# Side-chain chemistry between a nanobody and a cyclophilin-like domain

A surface that mixes aromatic rings with charged groups poses a chemical problem: a binder must cover the rings without stripping water from charges it cannot pair. The site studied here, on a cyclophilin-like domain-containing protein from Gammaproteobacteria, was such a surface. Both the complexes and the binding outcomes drawn from them were computed, not measured.

Target sequence: MKSLSMAGTLRRLCFVLAVQGSVGSVMAQAESSSTKEDAVNTETEIILDIDGSIVHVSLEDSAATRDFLAQLPLTLSFGDYHGIEKVSDLPSRLSTEGAPAGFDPQVGSFTYYAPWGNLAIFYRDFGYSRSLVNLGTVTSGLEHLSQSDSFTATISVAR

Starting nanobody: QVQLQESGGGLVQPGGSLRLSCAASGRIDSSTVLGWFRQAPGKGREFVASISWSIDYTDYTDSVKGRFTISRDNAKNTMYLQMNNLKPEDTATYYCARVSPYLSPDGGTGADHWGQGTQVTVSS

A model of the two together, with the target as the first chain:
Amino acid sequence: MKSLSMAGTLRRLCFVLAVQGSVGSVMAQAESSSTKEDAVNTETEIILDIDGSIVHVSLEDSAATRDFLAQLPLTLSFGDYHGIEKVSDLPSRLSTEGAPAGFDPQVGSFTYYAPWGNLAIFYRDFGYSRSLVNLGTVTSGLEHLSQSDSFTATISVAR
Amino acid sequence: QVQLQESGGGLVQPGGSLRLSCAASGRIDSSTVLGWFRQAPGKGREFVASISWSIDYTDYTDSVKGRFTISRDNAKNTMYLQMNNLKPEDTATYYCARVSPYLSPDGGTGADHWGQGTQVTVSS
């Protein structure tokens, strides 16, 4: 595993995609009636509240994320796993219908490891893992995930 | 440590069926995920199917979906692979192994504690 230049290439790509997608969709729609266009552009945003420190996460639209959202709000205890990610078991499994066979997480990836039934939030790069399901990406507050070995977070929909 | 031993391989005609067994001993618990992998001559090992030892989770590579079924019997500490409608391209040595996301992030199969393998040959 090569911890490649995390030197902002991934971050710049994420910022660029989010900004351009939002602008394009808004300009294409004439009026308020296009709420489904807004939902597509913004994705579903959630927050993790760690004793007042807020982590923002943008979720993709998938069978897995719809199952995850149906469980919110949740208060979960997260532990550290190998200095790479924070993990917490979910009360209910997520559907993996339509998910690719695996995923290569990046710093900030918000994921689900189906064989163990847990969330996995990466704060360091790792390699491709079969059965790892991408749910979305941390958009701000990533530093709050690596402050301690463990924490409790209340997870809720931001909007 | 988990220790794994495969059995049930053999020679079969195209369209036939075989059932592989993987006997597990040693440490096996609720976090254990076991899988089947196969290696054709001159190729690397490839994932076939996996099953969680504690929860209702199975996974299959696309080329075997609908034809292969992975299952387990926790009382016998045994995992199975029912292989139906076998094709010549299924010919390989089949291995069982423990699956983990942290065992082979870039260059491996994501598995360790390999069994010795059992040969499956599909030939007319």
């Amino acid at each position: 595993m090569k911890s490649l230049s995390m030197a902002g290439t991934l971050r710049r790509l994420c910022f660029v995609l989010a900004v351009q997608g939002s602008v394009g969709s808004v300009m294409a729609q004439a009026e308020s009636s296009s709420t489904k266009e807004d939902a597509v552009n913004t994705e579903t945003e959630i927050i993790l509240d760690i004793d007042g420190s807020i982590v923002h996460v943008s979720l993709e639209d998938s069978a897995a994320t719809r199952d995850f959202l149906a469980q919110l709000p949740l208060t979960l205890s997260f532990g550290d796993y190998h200095g790479i990610e924070k993990v917490s078991d979910l009360p209910s499994r997520l559907s993996t219908e339509g998910a690719p066979a695996g995923f290569d997480p990046q710093v900030g990836s918000f994921t689900y490891y189906a064989p163990w039934g847990n969330l996995a939030i990466f704060y360091r790069d790792f390699g491709y893992s079969r059965s790892l399901v991408n749910l979305g990406t941390v958009t701000s507050g990533l530093e709050h995930l690596s402050q301690s070995d463990s924490f409790t977070a209340t997870i809720s929909v931001a909007r | 440590q988990v220790q794994l031993q495969e059995s049930g391989g053999g020679l079969v005609q195209p369209g036939g069926s075989l059932r592989l067994s993987c006997a597990a001993s040693g440490r096996i618990d609720s976090s254990t995920v076991l899988g089947w992998f196969r290696q054709a001559p001159g190729k690397g090992r490839e994932f076939v199917a996996s099953i969680s030892w504690s929860i209702d989770y199975t996974d299959y590579t696309d080329s075997v979906k609908g034809r292969f079924t992975i299952s387990r019997d926790n009382a016998k500490n045994t995992m199975y692979l029912q292989m139906n409608n076998l094709k010549p391209e299924d010919t390989a040595t089949y291995y069982c192994a423990r699956v983990s996301p942290y065992l082979s992030p870039d260059g491996g199969t994501g598995a360790d504690h390999w069994g010795q393998g059992t040969q499956v040959t599909v030939s007319s």

Numbering runs sequentially along each chain rather than following an antibody scheme. The nanobody initially met target Pro115 and Trp116 with CDR1, Arg93 and Arg130 with CDR2, and the region around Tyr81, Glu85 and Tyr113 with CDR3. Each mutant was compared with its parent, the best design up to that point.

## 1. P101V and S104T

Together, the CDR3 changes P101V and S104T were expected to reduce affinity. In the parent, Pro101 lay against target Tyr113 and Trp116, while Ser104 only grazed target Tyr128. The mutant could not be placed reliably, so its contacts were unknown. Two β-branched residues may have altered the loop's shape, but neither could be blamed individually. The parent was retained.

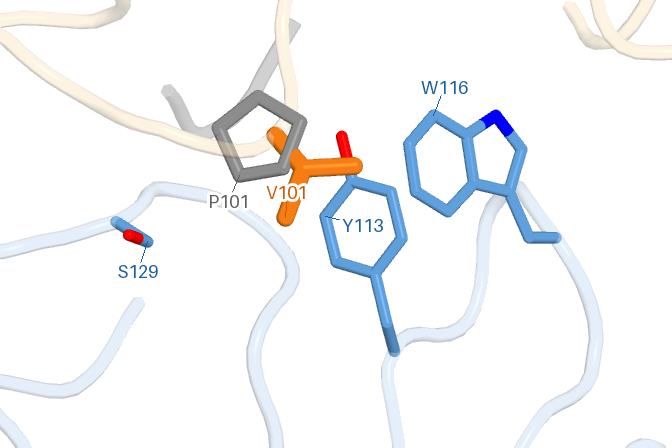
P101V overlaid on the parent's pose beside Tyr113, Trp116 and Ser129, with the old side chain gray, the new one orange and target residues blue. Dashes in these pictures mark polar contacts in a single prediction; some don't hold up in repeat predictions, and the text doesn't count them.

## 2. V33I, Y57F and P101R

Combining V33I in CDR1, Y57F in CDR2 and P101R in CDR3 was expected to enhance affinity. Val33 had touched only target Pro115, whereas the longer Ile33 also reached Tyr113 and Trp116. Phe57 stayed against target Ala114 and Pro115 but lost the tyrosine's Arg93 contact and hydrogen bond to Ser131. Arg101 left Trp116, lay along Tyr113 and Ser129, and formed a salt bridge with target Glu85.

The pose shifted, and binder Asp56 gained a salt bridge to Arg93. Fuller packing and charge pairing plausibly both contributed. All three changes passed into the new parent.

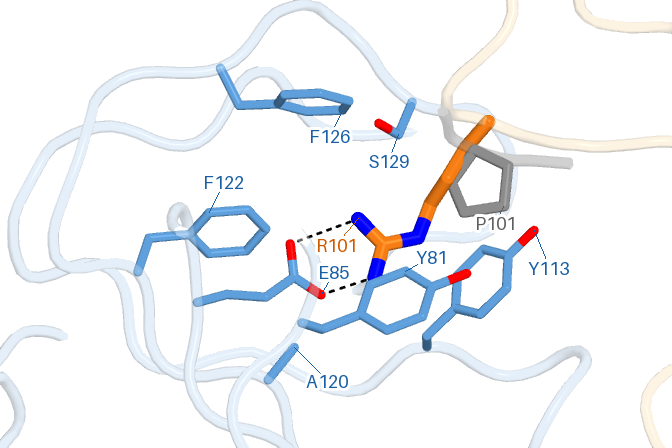
P101R among target Tyr81, Glu85, Tyr113, Phe122, Phe126 and Ser129.

## 3. S31A and D59E

S31A in CDR1 with D59E in CDR2 was expected to reduce affinity sharply. Ser31 had made a backbone hydrogen bond to target Trp116, and Asp59 had paired with target Arg130 while hydrogen-bonding to Ser131. No dependable pose emerged. Glutamate's extra methylene may have misplaced the carboxylate, although the alanine's effect could not be separated. Both changes were discarded.

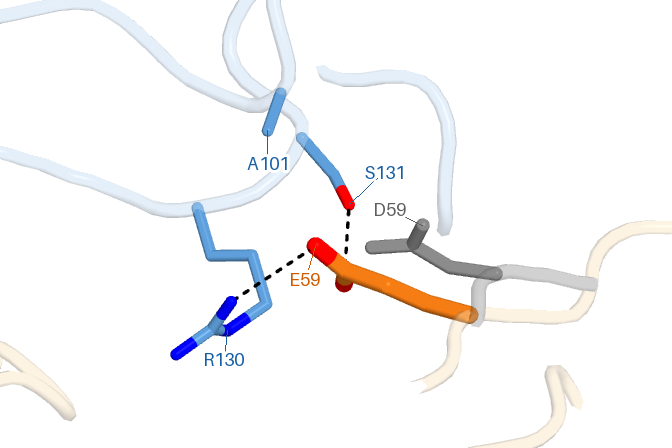
D59E beside target Ala101, Arg130 and Ser131.

## 4. D56L

The CDR2 change D56L was expected to reduce affinity. Asp56 had engaged target Arg93 through packing, a salt bridge and a backbone hydrogen bond; leucine merely brushed it. A nonpolar side chain was probably a poor neighbour for this charge, and a new contact between binder Arg101 and target Tyr81 did not compensate. Asp56 stayed.

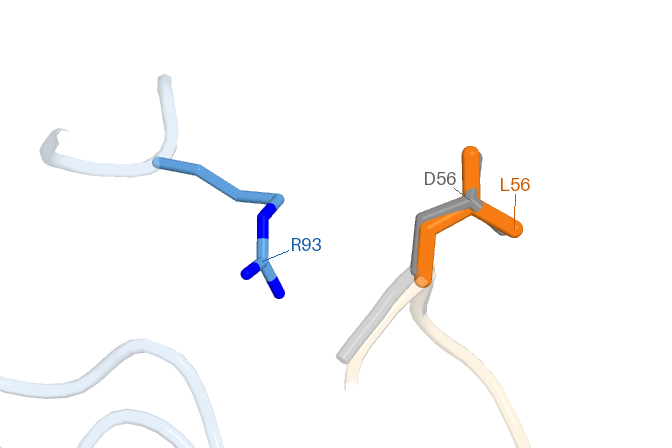
D56L next to target Arg93.

## 5. Y102L and S104G

Enhanced affinity was expected from Y102L and S104G in CDR3. Leu102 preserved the tyrosine's packing against target Tyr81, His82 and Phe126 but gave up its hydrogen bond to Glu85. Neither serine nor glycine at 104 touched the target consistently.

As the pose moved, binder Pro105 left Phe126, while binder Asp106 and Thr109 formed backbone-to-backbone hydrogen bonds with target Gly127 and Tyr128, respectively. Thr109 also bonded to the Arg130 backbone. Glycine's flexibility may have allowed this fit, but it was not tested alone. This mutant became the parent.

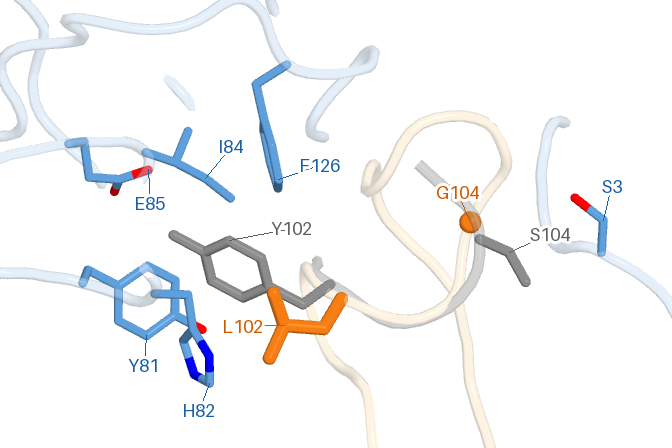
Y102L and S104G with target Tyr81, His82, Ile84, Glu85 and Phe126.

## 6. S54K

S54K, in CDR2, was expected to enhance affinity. Serine had made no lasting contact. Lysine lay against target Trp116, hydrogen-bonded to its backbone and formed a salt bridge with target Asp89, suggesting that a long hydrocarbon stem with a positive tip suited both neighbours.

Another shift brought binder Ile55 against Arg93, at the cost of the Leu102 contact with Phe126 and the backbone bonds to Gly127 and Tyr128. Lys54 was carried forward.

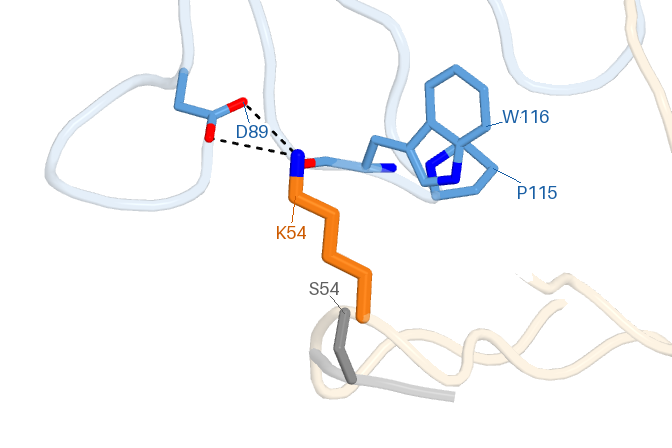
S54K near target Asp89, Pro115 and Trp116.

## 7. I55G

Reduced affinity was expected for I55G in CDR2. Isoleucine had rested against target Arg93, Pro115 and Trp116, and glycine kept none of this packing. Binder Ile33 also lost Tyr113, Ser52 lost its hydrogen bond to the Pro115 backbone, and Lys54 lost Asp89, although Asp56 regained its bridge to Arg93. Bulk at 55 thus appeared to brace the surrounding contacts, and Ile55 was kept.

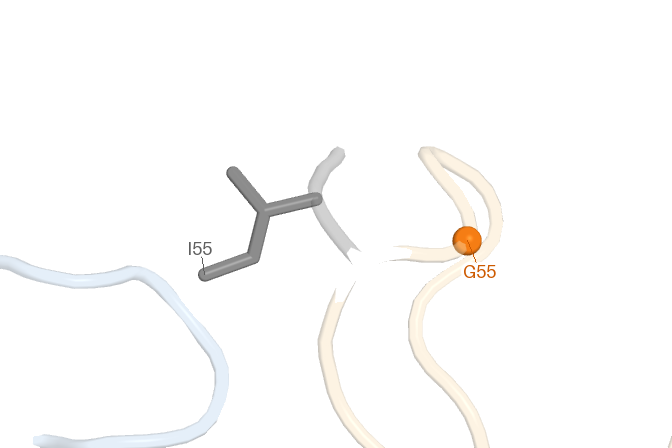
I55G with the parent overlaid on the mutant's pose, where no target residue is near enough to be drawn.

## 8. S31R

The CDR1 change S31R was expected to leave affinity essentially unchanged. Arginine retained serine's packing and backbone hydrogen bond with target Trp116 and added a salt bridge to Asp89. However, binder Lys54 lost its own Asp89 bridge and its packing on Trp116. Ile55 also left Arg93, while Phe57 reached Ser131. The two cations apparently competed for one carboxylate, and the parent remained in place.

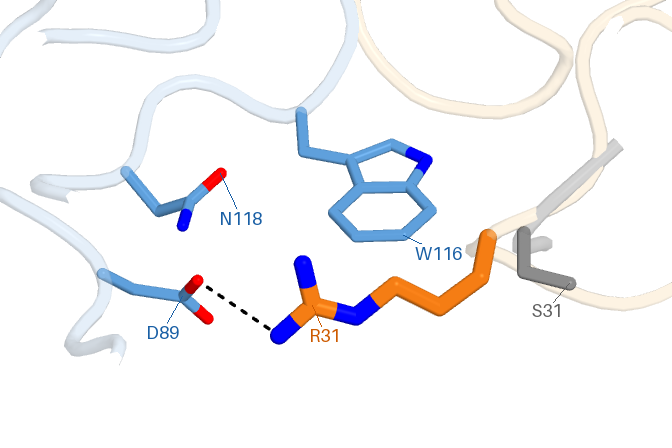
S31R beside target Asp89, Trp116 and Asn118.

## 9. S31R, K54S and I55L

S31R together with the CDR2 changes K54S and I55L was expected to reduce affinity greatly. Arg31 again paired with target Asp89, but Ser54 replaced none of lysine's interactions. Leu55 touched Trp116 without reaching Arg93 or Pro115, and binder Asp56 lost its backbone hydrogen bond to Arg93. Since S31R alone had been neutral, the CDR2 pair was implicated: a bridge to Asp89 seemingly could not replace that loop's wider contacts. The mutant was set aside.

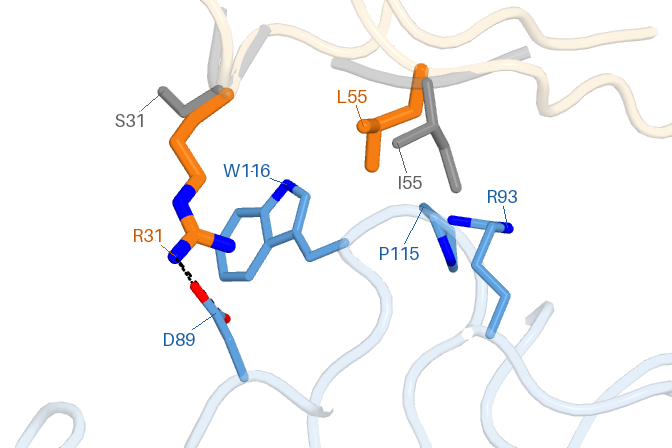
I55L and S31R near target Asp89, Arg93, Pro115 and Trp116, with the parent overlaid on the mutant's pose.

## 10. I55P and D59Y

The CDR2 pair I55P and D59Y was expected to reduce affinity substantially, and its placement on the target was uncertain. Proline could have distorted the loop where Ile55 met target Arg93, Pro115 and Trp116. Tyrosine removed the charge with which Asp59 had paired with Arg130. Either might have sufficed, and neither was adopted.

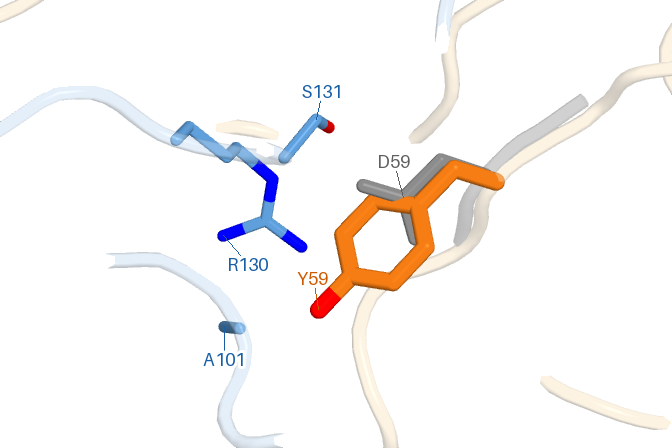
D59Y overlaid on the parent's pose beside target Ala101, Arg130 and Ser131.

## 11. I33P

I33P in CDR1 was expected to reduce affinity severely. Isoleucine had spanned target Tyr113, Pro115 and Trp116, whereas the mutant yielded no trustworthy pose. Proline has less reach and no backbone amide hydrogen, so it may have disturbed both packing and local structure. The parent was unchanged.

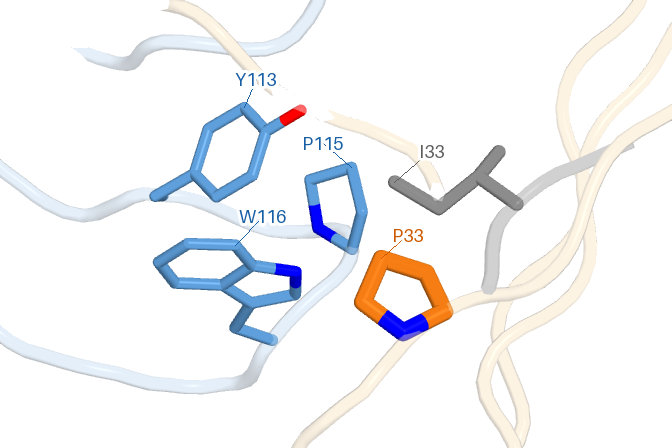
I33P facing target Tyr113, Pro115 and Trp116.

## 12. D56S

Little difference in affinity was expected from D56S in CDR2. In this parent, Asp56 held target Arg93 only through a backbone hydrogen bond, which serine preserved. Considered alongside the earlier D56L, this suggested that a small polar residue could suffice, at least once the salt bridge had lapsed. Asp56 was retained.

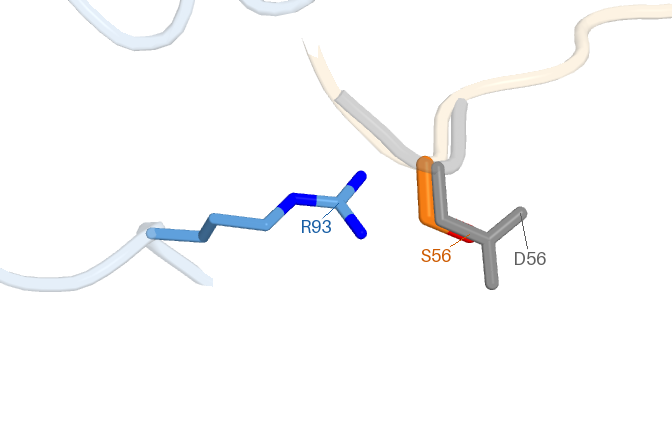
D56S beside target Arg93, with the parent overlaid on the mutant's pose.

## 13. I33V

Restoring the original CDR1 residue through I33V was expected to reduce affinity. Valine kept target Pro115 but lost Tyr113 and Trp116. This isolated one of the changes from the second mutant and indicated that isoleucine's additional carbon helped it reach the flanking rings. Ile33 therefore stayed.

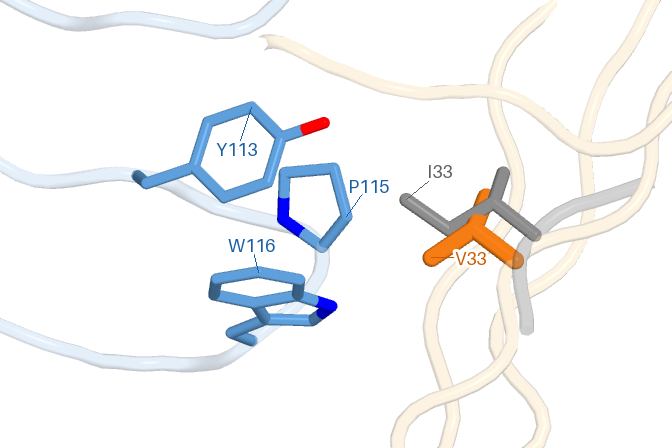
I33V with target Tyr113, Pro115 and Trp116.

## 14. S31I and I55L

S31I in CDR1 and I55L in CDR2 were jointly expected to enhance affinity. Ile31 kept serine's backbone hydrogen bond and packing with target Trp116, offering the ring a more hydrophobic neighbour. Leu55 relinquished Pro115, remained against Arg93 and Trp116, and took over the backbone hydrogen bond to Arg93 from Asp56. Binder Phe57 reached Ser131, Leu102 recovered Phe126, and Thr109 regained its backbone bond with Tyr128.

Leu55 had also appeared in the unfavourable ninth mutant, which lacked Lys54, so any benefit probably depended on its neighbours. Both changes entered the parent.

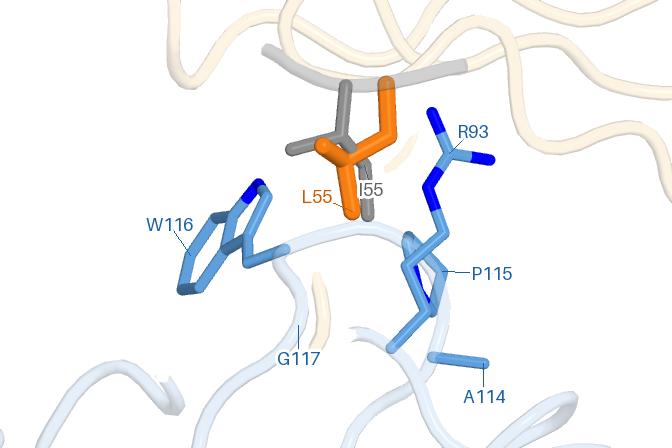
I55L among target Arg93, Ala114, Pro115, Trp116 and Gly117.

## 15. S52E and L55I

S52E with L55I, both in CDR2, was expected to reduce affinity markedly, and no reliable pose was found. Ser52 had sat against target Pro115 and hydrogen-bonded to its backbone, while Leu55 had engaged Arg93 and Trp116. Because earlier parents had tolerated Ile55, the likelier cause was the larger, charged glutamate crowding Pro115. The parent was kept.

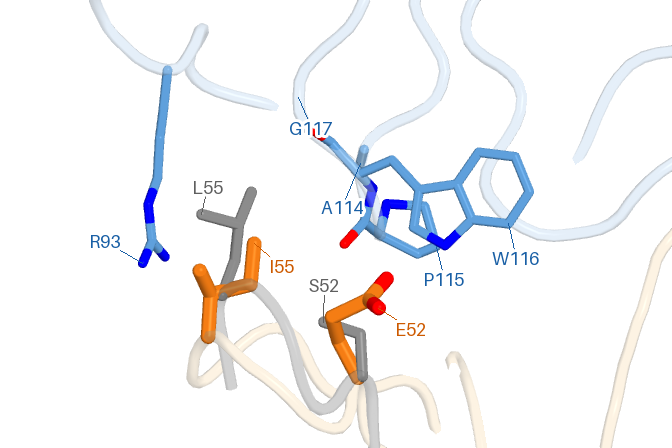
L55I and S52E overlaid on the parent's pose near target Arg93, Ala114, Pro115, Trp116 and Gly117.

## What the predictions favoured

The best design was the fourteenth mutant, carrying S31I, V33I, S54K, I55L, Y57F, P101R, Y102L and S104G. Its interface was modelled with confidence, and it was expected to have much higher affinity than the starting nanobody.

Final sequence: QVQLQESGGGLVQPGGSLRLSCAASGRIDSITILGWFRQAPGKGREFVASISWKLDFTDYTDSVKGRFTISRDNAKNTMYLQMNNLKPEDTATYYCARVSRLLGPDGGTGADHWGQGTQVTVSS

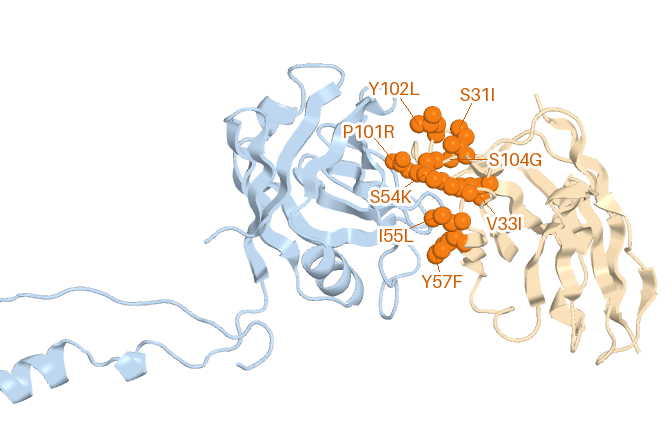
The final complex, with the target pale blue, the binder pale orange and side chains that differ from the start shown as orange spheres.

The predictions favoured hydrophobic cover over target Tyr113, Pro115 and Trp116, supplied by binder Ile31, Ile33, Leu55 and Phe57, with a small hydrogen-bonding Ser52 beside Pro115. Around this patch, they favoured complementary charges: binder Lys54 for target Asp89, Arg101 for Glu85, and Asp59 for Arg130. Binder Leu102 covered target Tyr81, His82 and Phe126, while Thr109 bonded to the backbone of Tyr128 and Arg130. Support was most direct for Ile33, Lys54 and a bulky residue at 55, which were tested individually.

The models argued against shortening the side chain at 33, removing it at 55, or placing leucine at 56, and a second cation directed at Asp89 brought no predicted gain. Proline at 33 was strongly disfavoured. So were proline at 55, glutamate at 52 and replacements for Asp59, although these were seen only in combination with other changes.